# Reading a Binder Against a GGDEF Domain

Our target is the GGDEF domain-containing protein from Holdemanella.

Target sequence: MTGILNRRSREKMIERVLNNKVSGMMCLVDCDKFKSINDMYGHMAGDEVIVAIAHTLQKSCRDKDVVMRLGGDEFVLFIPGVTERKCANAFFKRLFENLKQIQIESIKDHPIIMSLGACIYDGKEELTFDELYCRADMAMYQSKKVEGYSATIYKKK

Starting binder: MEDYPEIRDPSGNVWYVVGYDPSPADLSGAELFLMRLDDDGEVASVRMVPDPSRRYRRQLRRAIARRRLR

The two are predicted to dock like this:
């Protein structure tokens, strides 16, 4: 459907990256009010949105980056080598500009707004996929509180 | 961030307006690039708001006016 490897294969790839202590950034990506798109325009329109998001994420990432769909409208990215907030913010800005360009005729003027939660992994801490995901998910919660495209980087308290 | 206008979201968080273009007089249809800092002064969040609310536009216009009086 989206050309993205299935969840299990990608989880194993990400687990291998973490086991080898490869530094980088994990991003959770979620479409705001995706249920509303399905409710208003039907599941075929929702599927078109998912395909468009997946293609945009793949085009915004390089071959060494990991793009994974968890299910529904939720995606995970792992971007090796992005370990500074400056680099993370540059990536988010480029991604927002690309996502803004998505146009789907069947949903008229309904904007496709995305929220991101990110966690930078420096390669030193002993973290599992689930622990890194949980940190990114906590950051995602903050992103969902505001309007527009939003990305939040996890900060350890 | 001293050089950037500030606006507040409904929860009271401060966002620095690090970009807004095009610039019609009432900022309607403007696209805002926003940045929120954490307690250490590091960038915690970034946003792009493609069609900002009247509330955000009003705050931004006021913040720009205040800065020109300095």
């Amino acid at each position: 459907m989206t050309g993205i490897l299935n969840r299990r294969s990608r989880e194993k790839m990400i687990e291998r990256v973490l086991n080898n202590k490869v530094s980088g950034m994990m991003c959770l990506v979620d479409c705001d009010k995706f249920k509303s798109i399905n409710d208003m325009y039907g599941h075929m329109a929702g599927d078109e949105v998912i395909v468009a998001i997946a293609h945009t994420l793949q085009k915004s990432c390089r071959d060494k980056d990991v793009v994974m769909r968890l299910g529904g409208d939720e995606f995970v990215l792992f971007i090796p080598g992005v370990t500074e907030r400056k680099c993370a913010n540059a990536f988010f800005k480029r991604l927002f500009e690309n996502l803004k360009q998505i146009q789907i005729e069947s949903i008229k003027d309904h904007p496709i707004i995305m929220s991101l939660g990110a966690c930078i992994y420096d390669g030193k801490e002993e973290l599992t996929f689930d622990e890194l995901y949980c940190r990114a998910d906590m950051a995602m919660y903050q992103s969902k509180k505001v309007e527009g495209y939003s990305a939040t980087i996890y900060k350890k308290k | 961030m001293e050089d950037y206008p500030e606006i507040r979201d409904p929860s009271g968080n401060v966002w620095y307006v690090v970009g807004y273009d095009p610039s019609p007089a009432d900022l309607s249809g403007a696209e805002l690039f926003l940045m929120r800092l954490d307690d250490d002064g590091e960038v915690a969040s970034v946003r792009m708001v493609p069609d900002p609310s009247r509330r955000y536009r009003r705050q931004l216009r006021r913040a720009i006016a205040r800065r020109r009086l300095r």

Everything I say about binding today, structures and outcomes alike, comes out of computation; none of it has been measured.

## Strand 4 and the loop at P50

Round one starts from that binder, our first running best, and makes three substitutions: D9W + R47N + P50W. In this variant, recognition of the target is predicted to be much poorer, so the running best stays. D9, on the binder's strand 1, only grazes the target's V146. R47, on strand 4, lies against V146 and S150, and its side chain hydrogen-bonds to the backbone of E147. P50, in the loop after that strand, rests on Y149. The model finds no settled placement for the variant, so the new contacts can't be read. Asparagine is shorter than arginine and uncharged, which may cost the R47 contacts, but three changes came together.

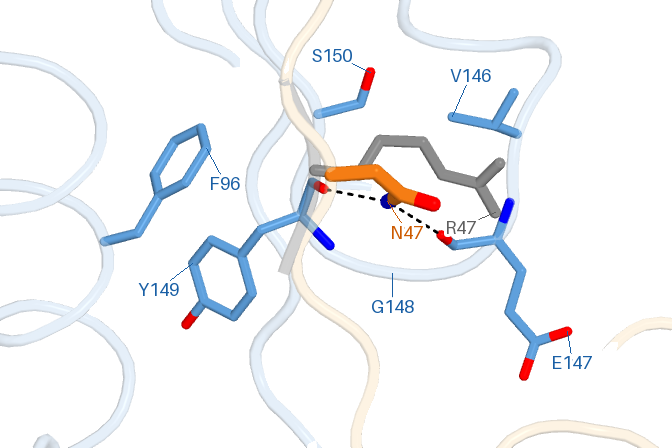
R47N, with the old side chain in gray, the new one in orange and target residues including V146, E147 and S150 in blue. Dashes in these pictures mark polar contacts in a single prediction; the text goes by what most predictions agree on, which may be fewer bonds.

Round two tries E31P + M35E + P50F. The variant is predicted to be a much weaker binder than the running best, and nothing carries forward. E31 sits in a binder loop, where it forms a salt bridge with the target's K100 despite having E97, another acid, close by. M35, on strand 3, has no steady contact with the target, and P50 still covers Y149. Proline has no charge to offer K100, a likely part of the loss. Again the pose is unsettled, and the three effects can't be separated.

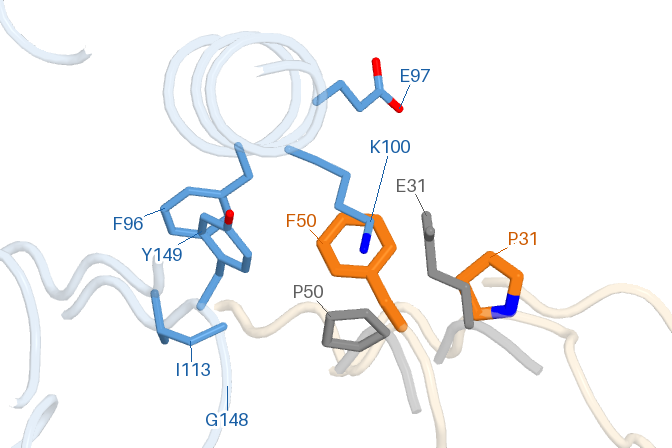
P50F and E31P, shown with target residues including E97, K100 and Y149.

## Strand 3 and the target's lysines

Round three is F33H + R36H + Y56F. For this variant, binding to the target probably deteriorates, and by a wide margin; we keep the running best. F33, on the binder's strand 3, packs against the target's K93. R36, on the same strand, just brushes T152. Y56, on helix 1, lies against E147. Phenylalanine keeps tyrosine's ring but drops its hydroxyl, so Y56F looks like the mildest change of the three. The model gives no dependable pose, and the contacts don't tell us which substitution matters.

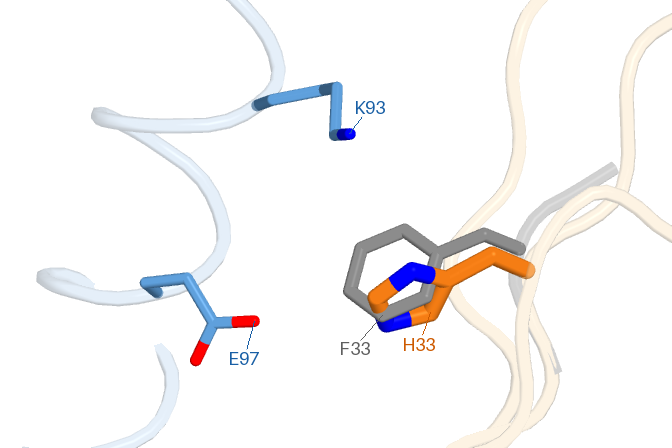
F33H laid onto the earlier design's pose, beside the target's K93 and E97.

Round four pairs D40Q + V43I. The predicted outcome, with the running best as the point of comparison, is a heavy loss, so neither is kept. D40, in the loop between the binder's strands 3 and 4, forms a salt bridge with the target's K155. Glutamine is polar but neutral, so that charge pairing cannot survive, which may be part of the problem. V43, at the start of strand 4, packs on N89, while its backbone hydrogen-bonds to R85. Isoleucine is only slightly larger than valine, but without a clear pose we can't say how it sits.

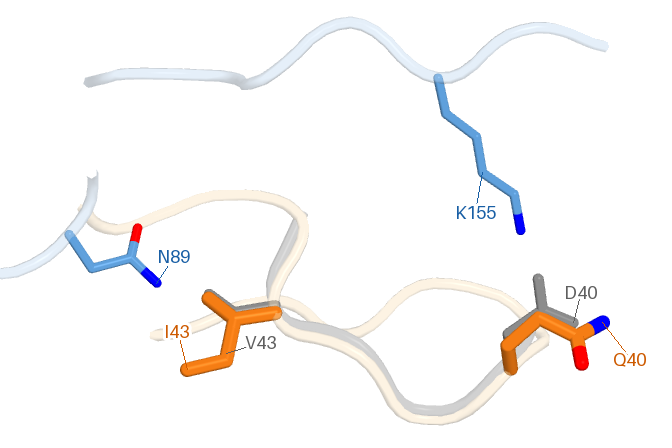
V43I and D40Q laid onto the earlier design's pose, with the target's N89 and K155.

Round five combines F33Q + R47K. In this variant, recognition of the target is predicted to be far poorer, and the running best stands. F33 is the binder residue on K93; glutamine replaces its aromatic ring with a polar chain. R47 is the one reaching V146, S150 and the backbone of E147. Lysine keeps the positive charge there, so if R47K contributes to the loss, charge alone is evidently not enough. The variant has no trustworthy placement, and the pair stays unresolved.

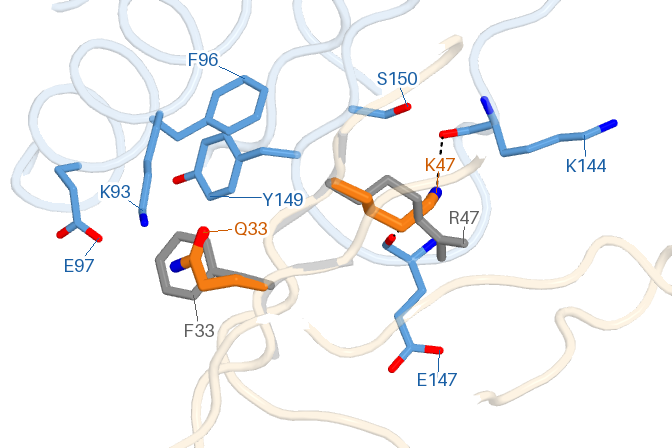
R47K and F33Q, with target residues including K93, E147 and S150.

## The middle of strand 4 and the acidic turn

Round six goes to the center of the binder's strand 4 with V43S + V46W. This variant is predicted to be a much weaker binder than the running best, and it is set aside. V46 packs among the target's N89, F92 and F96, and its backbone pairs with that of A151. Tryptophan is also hydrophobic but far bigger, so crowding is a reasonable suspicion. V43S swaps a greasy side chain for a small polar one beside N89. The model can't place the result with confidence, so the suspicion stays a suspicion.

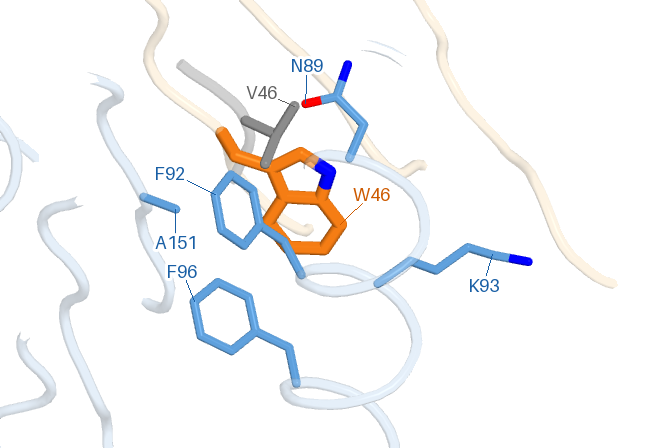
V46W, with the target's N89, F92, K93, F96 and A151.

Round seven is D38E + D39L. For this variant, binding to the target probably deteriorates, again sharply, and the running best is unchanged. D38, at the end of the binder's strand 3, forms a salt bridge with the target's K155. Its neighbor D39, in the loop, makes only glancing contact with that lysine. D38E preserves the negative charge on a longer side chain; D39L removes a charge near a lysine, which may hurt. No firm pose emerges to settle it.

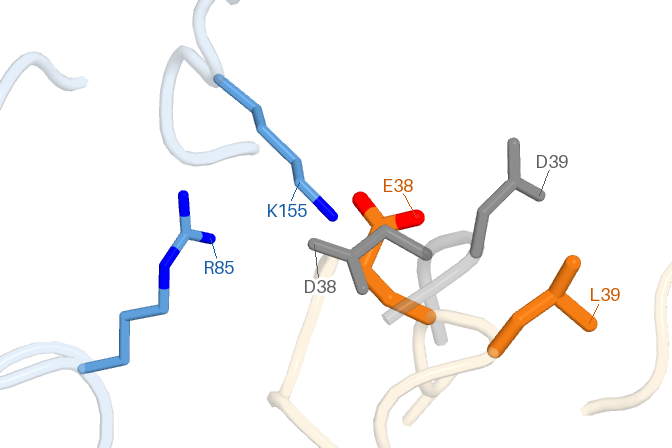
D38E and D39L, beside the target's R85 and K155.

Round eight tests E31S + R47Q + Y56T. The predicted outcome, measured against the running best, is a large loss, and none of the three is adopted. E31S takes away the acid that pairs with the target's K100, a plausible cost. R47Q removes the charge from the residue touching V146, S150 and E147, and Y56T removes the ring lying on E147. All three binder positions have working contacts beforehand; afterward the model offers no reliable pose in which to look for them.

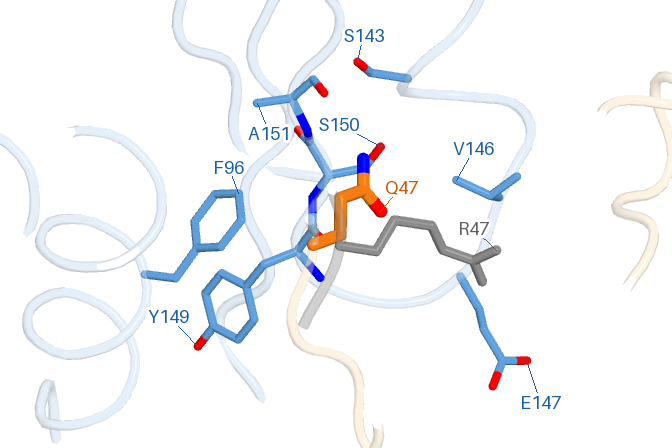
R47Q laid onto the earlier design's pose, with target residues including V146, E147 and S150.

Round nine is S45A + R47A, both on the binder's strand 4. In this variant, recognition of the target is predicted to be far better. Both substitutions carry forward, and this is the new running best. S45 gives up a hydrogen bond to the target's T152, but A45 packs on that residue instead. A47 loses R47's hydrogen bond to the backbone of E147, yet still rests on V146 and S150. Elsewhere, the binder's W15 and Y56 now reach V146, and S53 hydrogen-bonds to E147. Perhaps the smaller side chains let the binder settle closer, though the two alanines arrive together and can't be ranked.

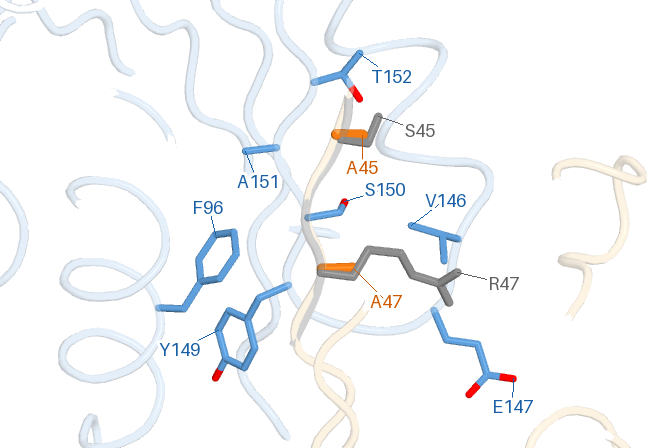
R47A and S45A, with target residues including V146, E147, S150 and T152.

## The S53 loop and the edges of the sheet

Round ten, on that new background, is R36Y + S53V. The variant is predicted to be a much weaker binder than the running best, so both are dropped. S53, in the loop before the binder's helix 1, hydrogen-bonds to the target's E147 through its backbone and also through its side chain. Valine's side chain can't make a hydrogen bond, which probably matters. R36, on strand 3, has only light contact with Q142 and T152. The pose is uncertain, and R36Y may share the blame.

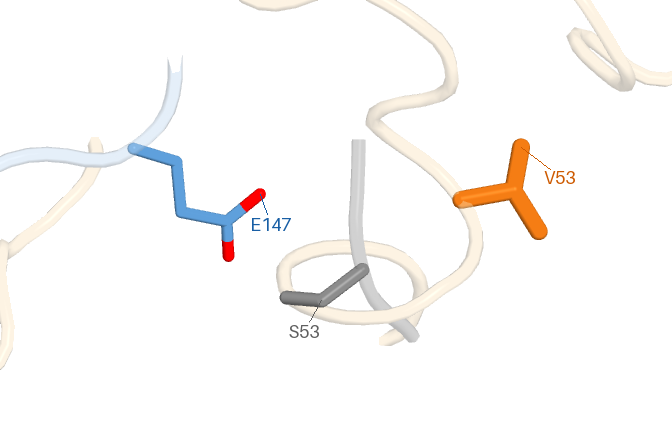
S53V laid onto the earlier design's pose, beside the target's E147.

Round eleven brings D40M + A44G + A47L. For this variant, binding to the target probably deteriorates badly, and the running best remains. D40M replaces the acid facing the target's K155 with a neutral, greasy side chain, and losing that salt bridge is a likely cost. A44, on strand 4, pairs backbone to backbone with I153; glycine could weaken that strand by being more flexible. A47L puts a larger side chain against V146 and S150. The model has no clear placement, so the three remain entangled.

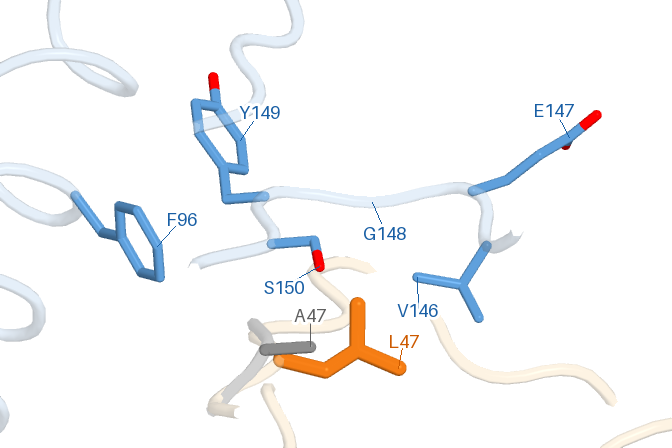
A47L, with target residues including V146, E147, Y149 and S150.

Round twelve is E31D + E42R + Y56S. The predicted outcome, compared with the running best, is a severe loss, and nothing is kept. E31D keeps the acid facing the target's K100 but shortens it. E42, on the binder's strand 4, packs on R85; arginine there sets positive against positive, a fair suspect. Y56S strips the ring from a residue that packs on V146 and E147 and whose side chain hydrogen-bonds to the backbone of E147. With no confident pose, we can't divide the loss.

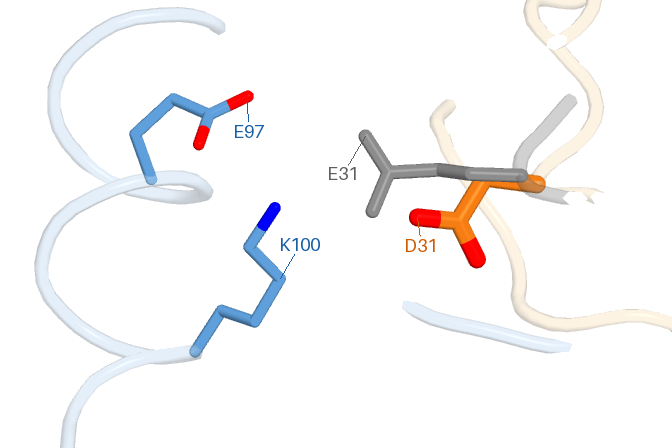
E31D laid onto the earlier design's pose, with the target's E97 and K100.

## Strand 3's acid and the aromatic patch

Round thirteen is L34M + D38S, both on the binder's strand 3. In this variant, recognition of the target is predicted to be essentially intact, but with no gain the running best stays. L34 grazes the target's V146, and so does M34. D38 is the bigger change: it has salt bridges with R85 and K155, while S38 merely skims K155. Serine carries no charge, so those bridges must go, yet the prediction hardly moves. Perhaps neighboring acids cover for D38, or L34M offsets a small cost.

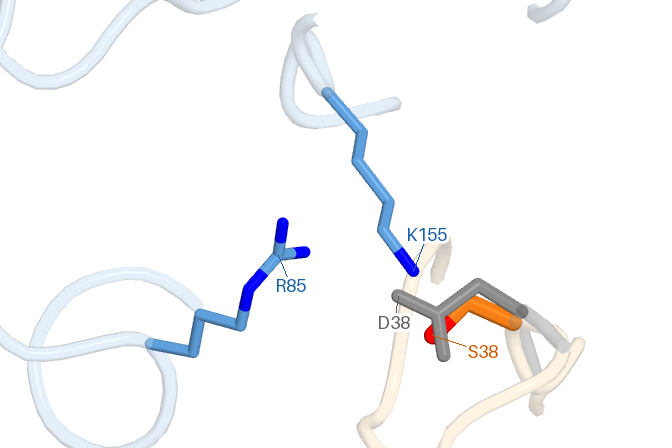
D38S, beside the target's R85 and K155.

Round fourteen makes three substitutions, W15F + F33T + M48L. The variant is predicted to be a stronger binder than the running best, a plain improvement. All three carry forward. On strand 2, F15 still packs on the target's V146. On strand 3, position 33 has no steady target contact before or after. On strand 4, L48 keeps F96, Y149 and the backbone pairing with Y149, but lets go of K100. The binder's S11 gains a hydrogen bond to K145, while V46 loses N89 and both A47 and Y56 lose V146. That mixed tally doesn't really explain the gain.

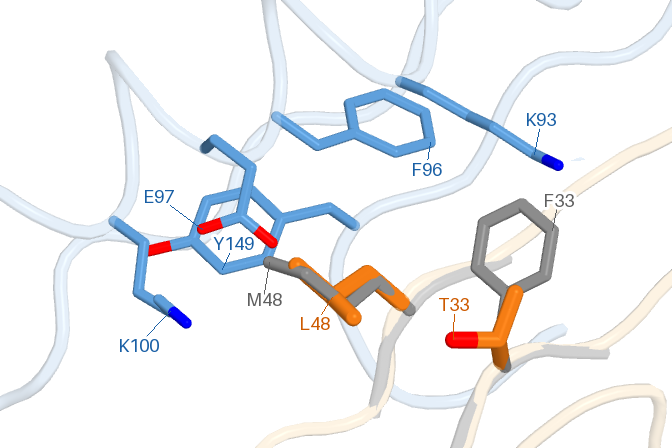
M48L and F33T, with target residues including F96, K100 and Y149.

Round fifteen is M35Q + A44V. For this variant, binding to the target probably persists about unchanged, so the running best is retained. M35, on strand 3, barely reaches the target's N89, and Q35 has no steady contact. V44 keeps the backbone pairing with I153, as one might expect when only the side chain changes. V46 picks up N89 again, while V43's backbone loses its hydrogen bond to R85. The small exchanges fit a flat result.

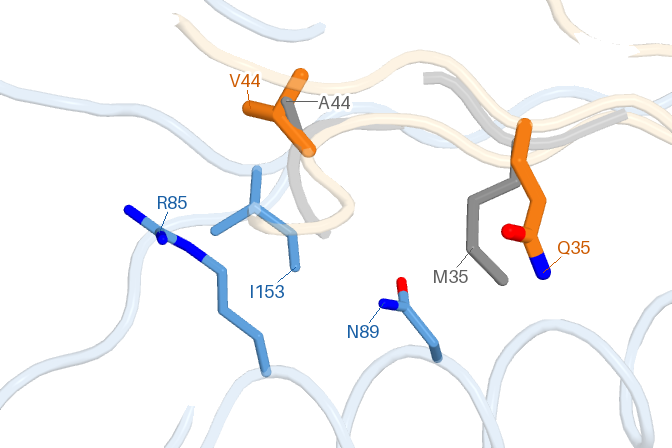
A44V and M35Q, with the target's R85, N89 and I153.

## Strand 4 beside S150, and the loop at S11

Round sixteen tries E31D + A47M. The predicted outcome, with the running best as the point of comparison, is a large loss, and both are discarded. The binder's A47 now packs on the target's S150 alone; methionine is much longer and may not fit so neatly. E31D again shortens the acid that pairs with K100. The pose is unsettled, so either could be responsible.

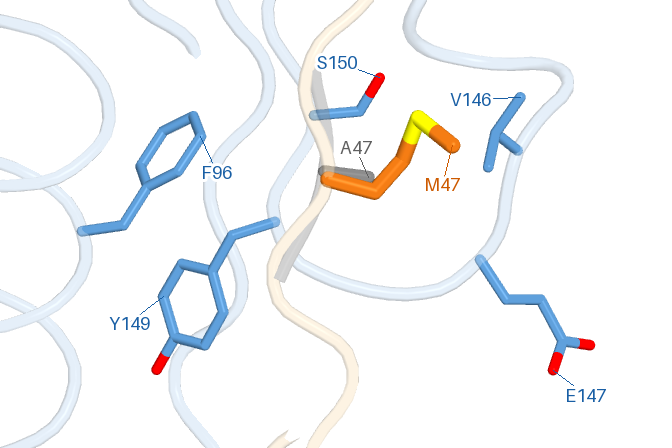
A47M, with target residues including V146, E147, Y149 and S150.

Round seventeen is A47K + L48I. In this variant, recognition of the target is predicted to be much poorer, and the running best holds. A47K places a long, charged side chain by S150, where a small one had been. L48I keeps the size and greasiness of the residue on F96 and Y149 but changes its shape. The larger change at 47 is the easier one to suspect, though the model gives no clear pose to confirm it.

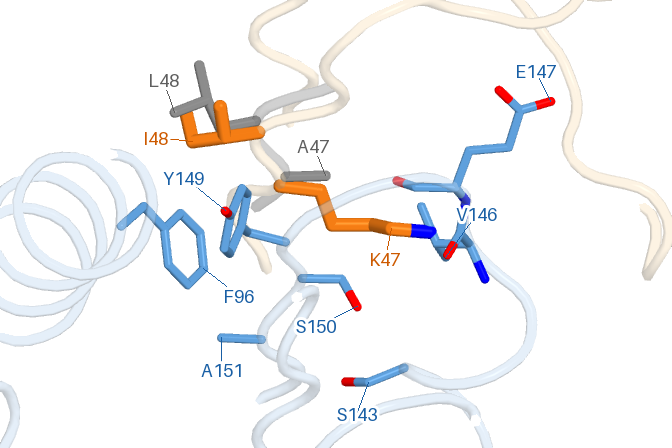
L48I and A47K laid onto the earlier design's pose, with target residues including F96, Y149 and S150.

Round eighteen is S11A + M35Y + D51R. The variant is predicted to be a far weaker binder than the running best, and it is not adopted. This time there is a pose to read. S11, in a binder loop, trades its hydrogen bond to the target's K145 for a bare touch, since alanine's side chain can't make one. Y35 gains a hydrogen bond to K93, and R51 just meets E147. Meanwhile V46 leaves F92 and F96 for N89 and K93. Losing that greasy contact probably hurts, but we can't say which substitution causes it.

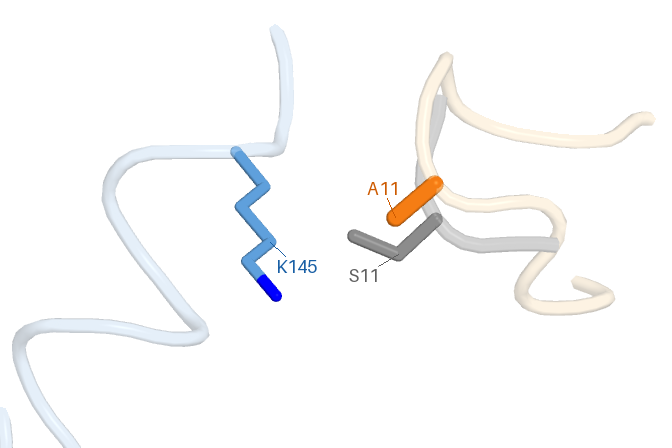
S11A, beside the target's K145.

That leaves the variant from round fourteen as the overall best, predicted to bind far better than the start. It carries W15F, F33T, S45A, R47A and M48L.

Final binder: MEDYPEIRDPSGNVFYVVGYDPSPADLSGAELTLMRLDDDGEVAAVALVPDPSRRYRRQLRRAIARRRLR

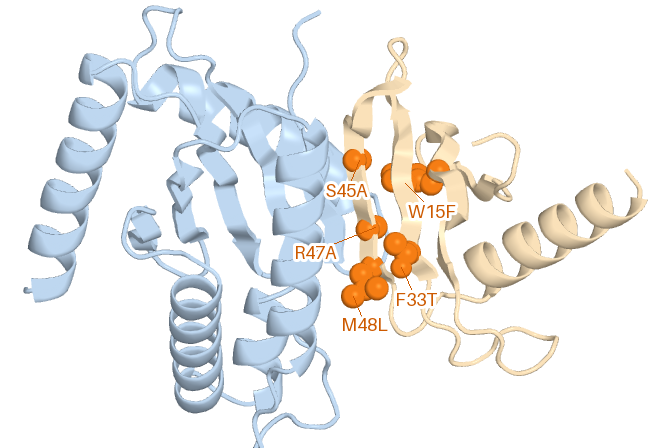
The whole final complex, with the target in pale blue, the binder in pale orange and the side chains that differ from the start as orange spheres.

## What this target wants from a binder

The predictions favor a binder whose strand 4 lies along the target's Y149 to I153, pairing through the backbones of A44, V46 and L48. Position 44 seems to accept alanine or valine. At 46 and 48, the favored side chains are greasy and moderate in size, facing F92 and F96; tryptophan at 46 and isoleucine at 48 both appear only in losing pairs.

Position 47 favors something small. Alanine is in the variant that gains most, while asparagine, glutamine, lysine, leucine and methionine all sit in losing ones, always with company. Alanine at 45 shares that gain, so its own part is unknown.

Around the edge, the target's lysines favor acids. Keep glutamate at 31 for K100, since proline, serine and even aspartate there all come with losses, and keep aspartate at 40 for K155. The acid at 38 looks more dispensable, as serine is tolerated alongside L34M. Avoid a positive charge at 42, facing R85.

Finally, keep serine at 53 and tyrosine at 56 near E147, serine at 11 near K145, and proline at 50 on Y149. Each replacement tried there falls in a losing variant, but never alone, so treat these as sensible defaults, with single substitutions the natural way to test them.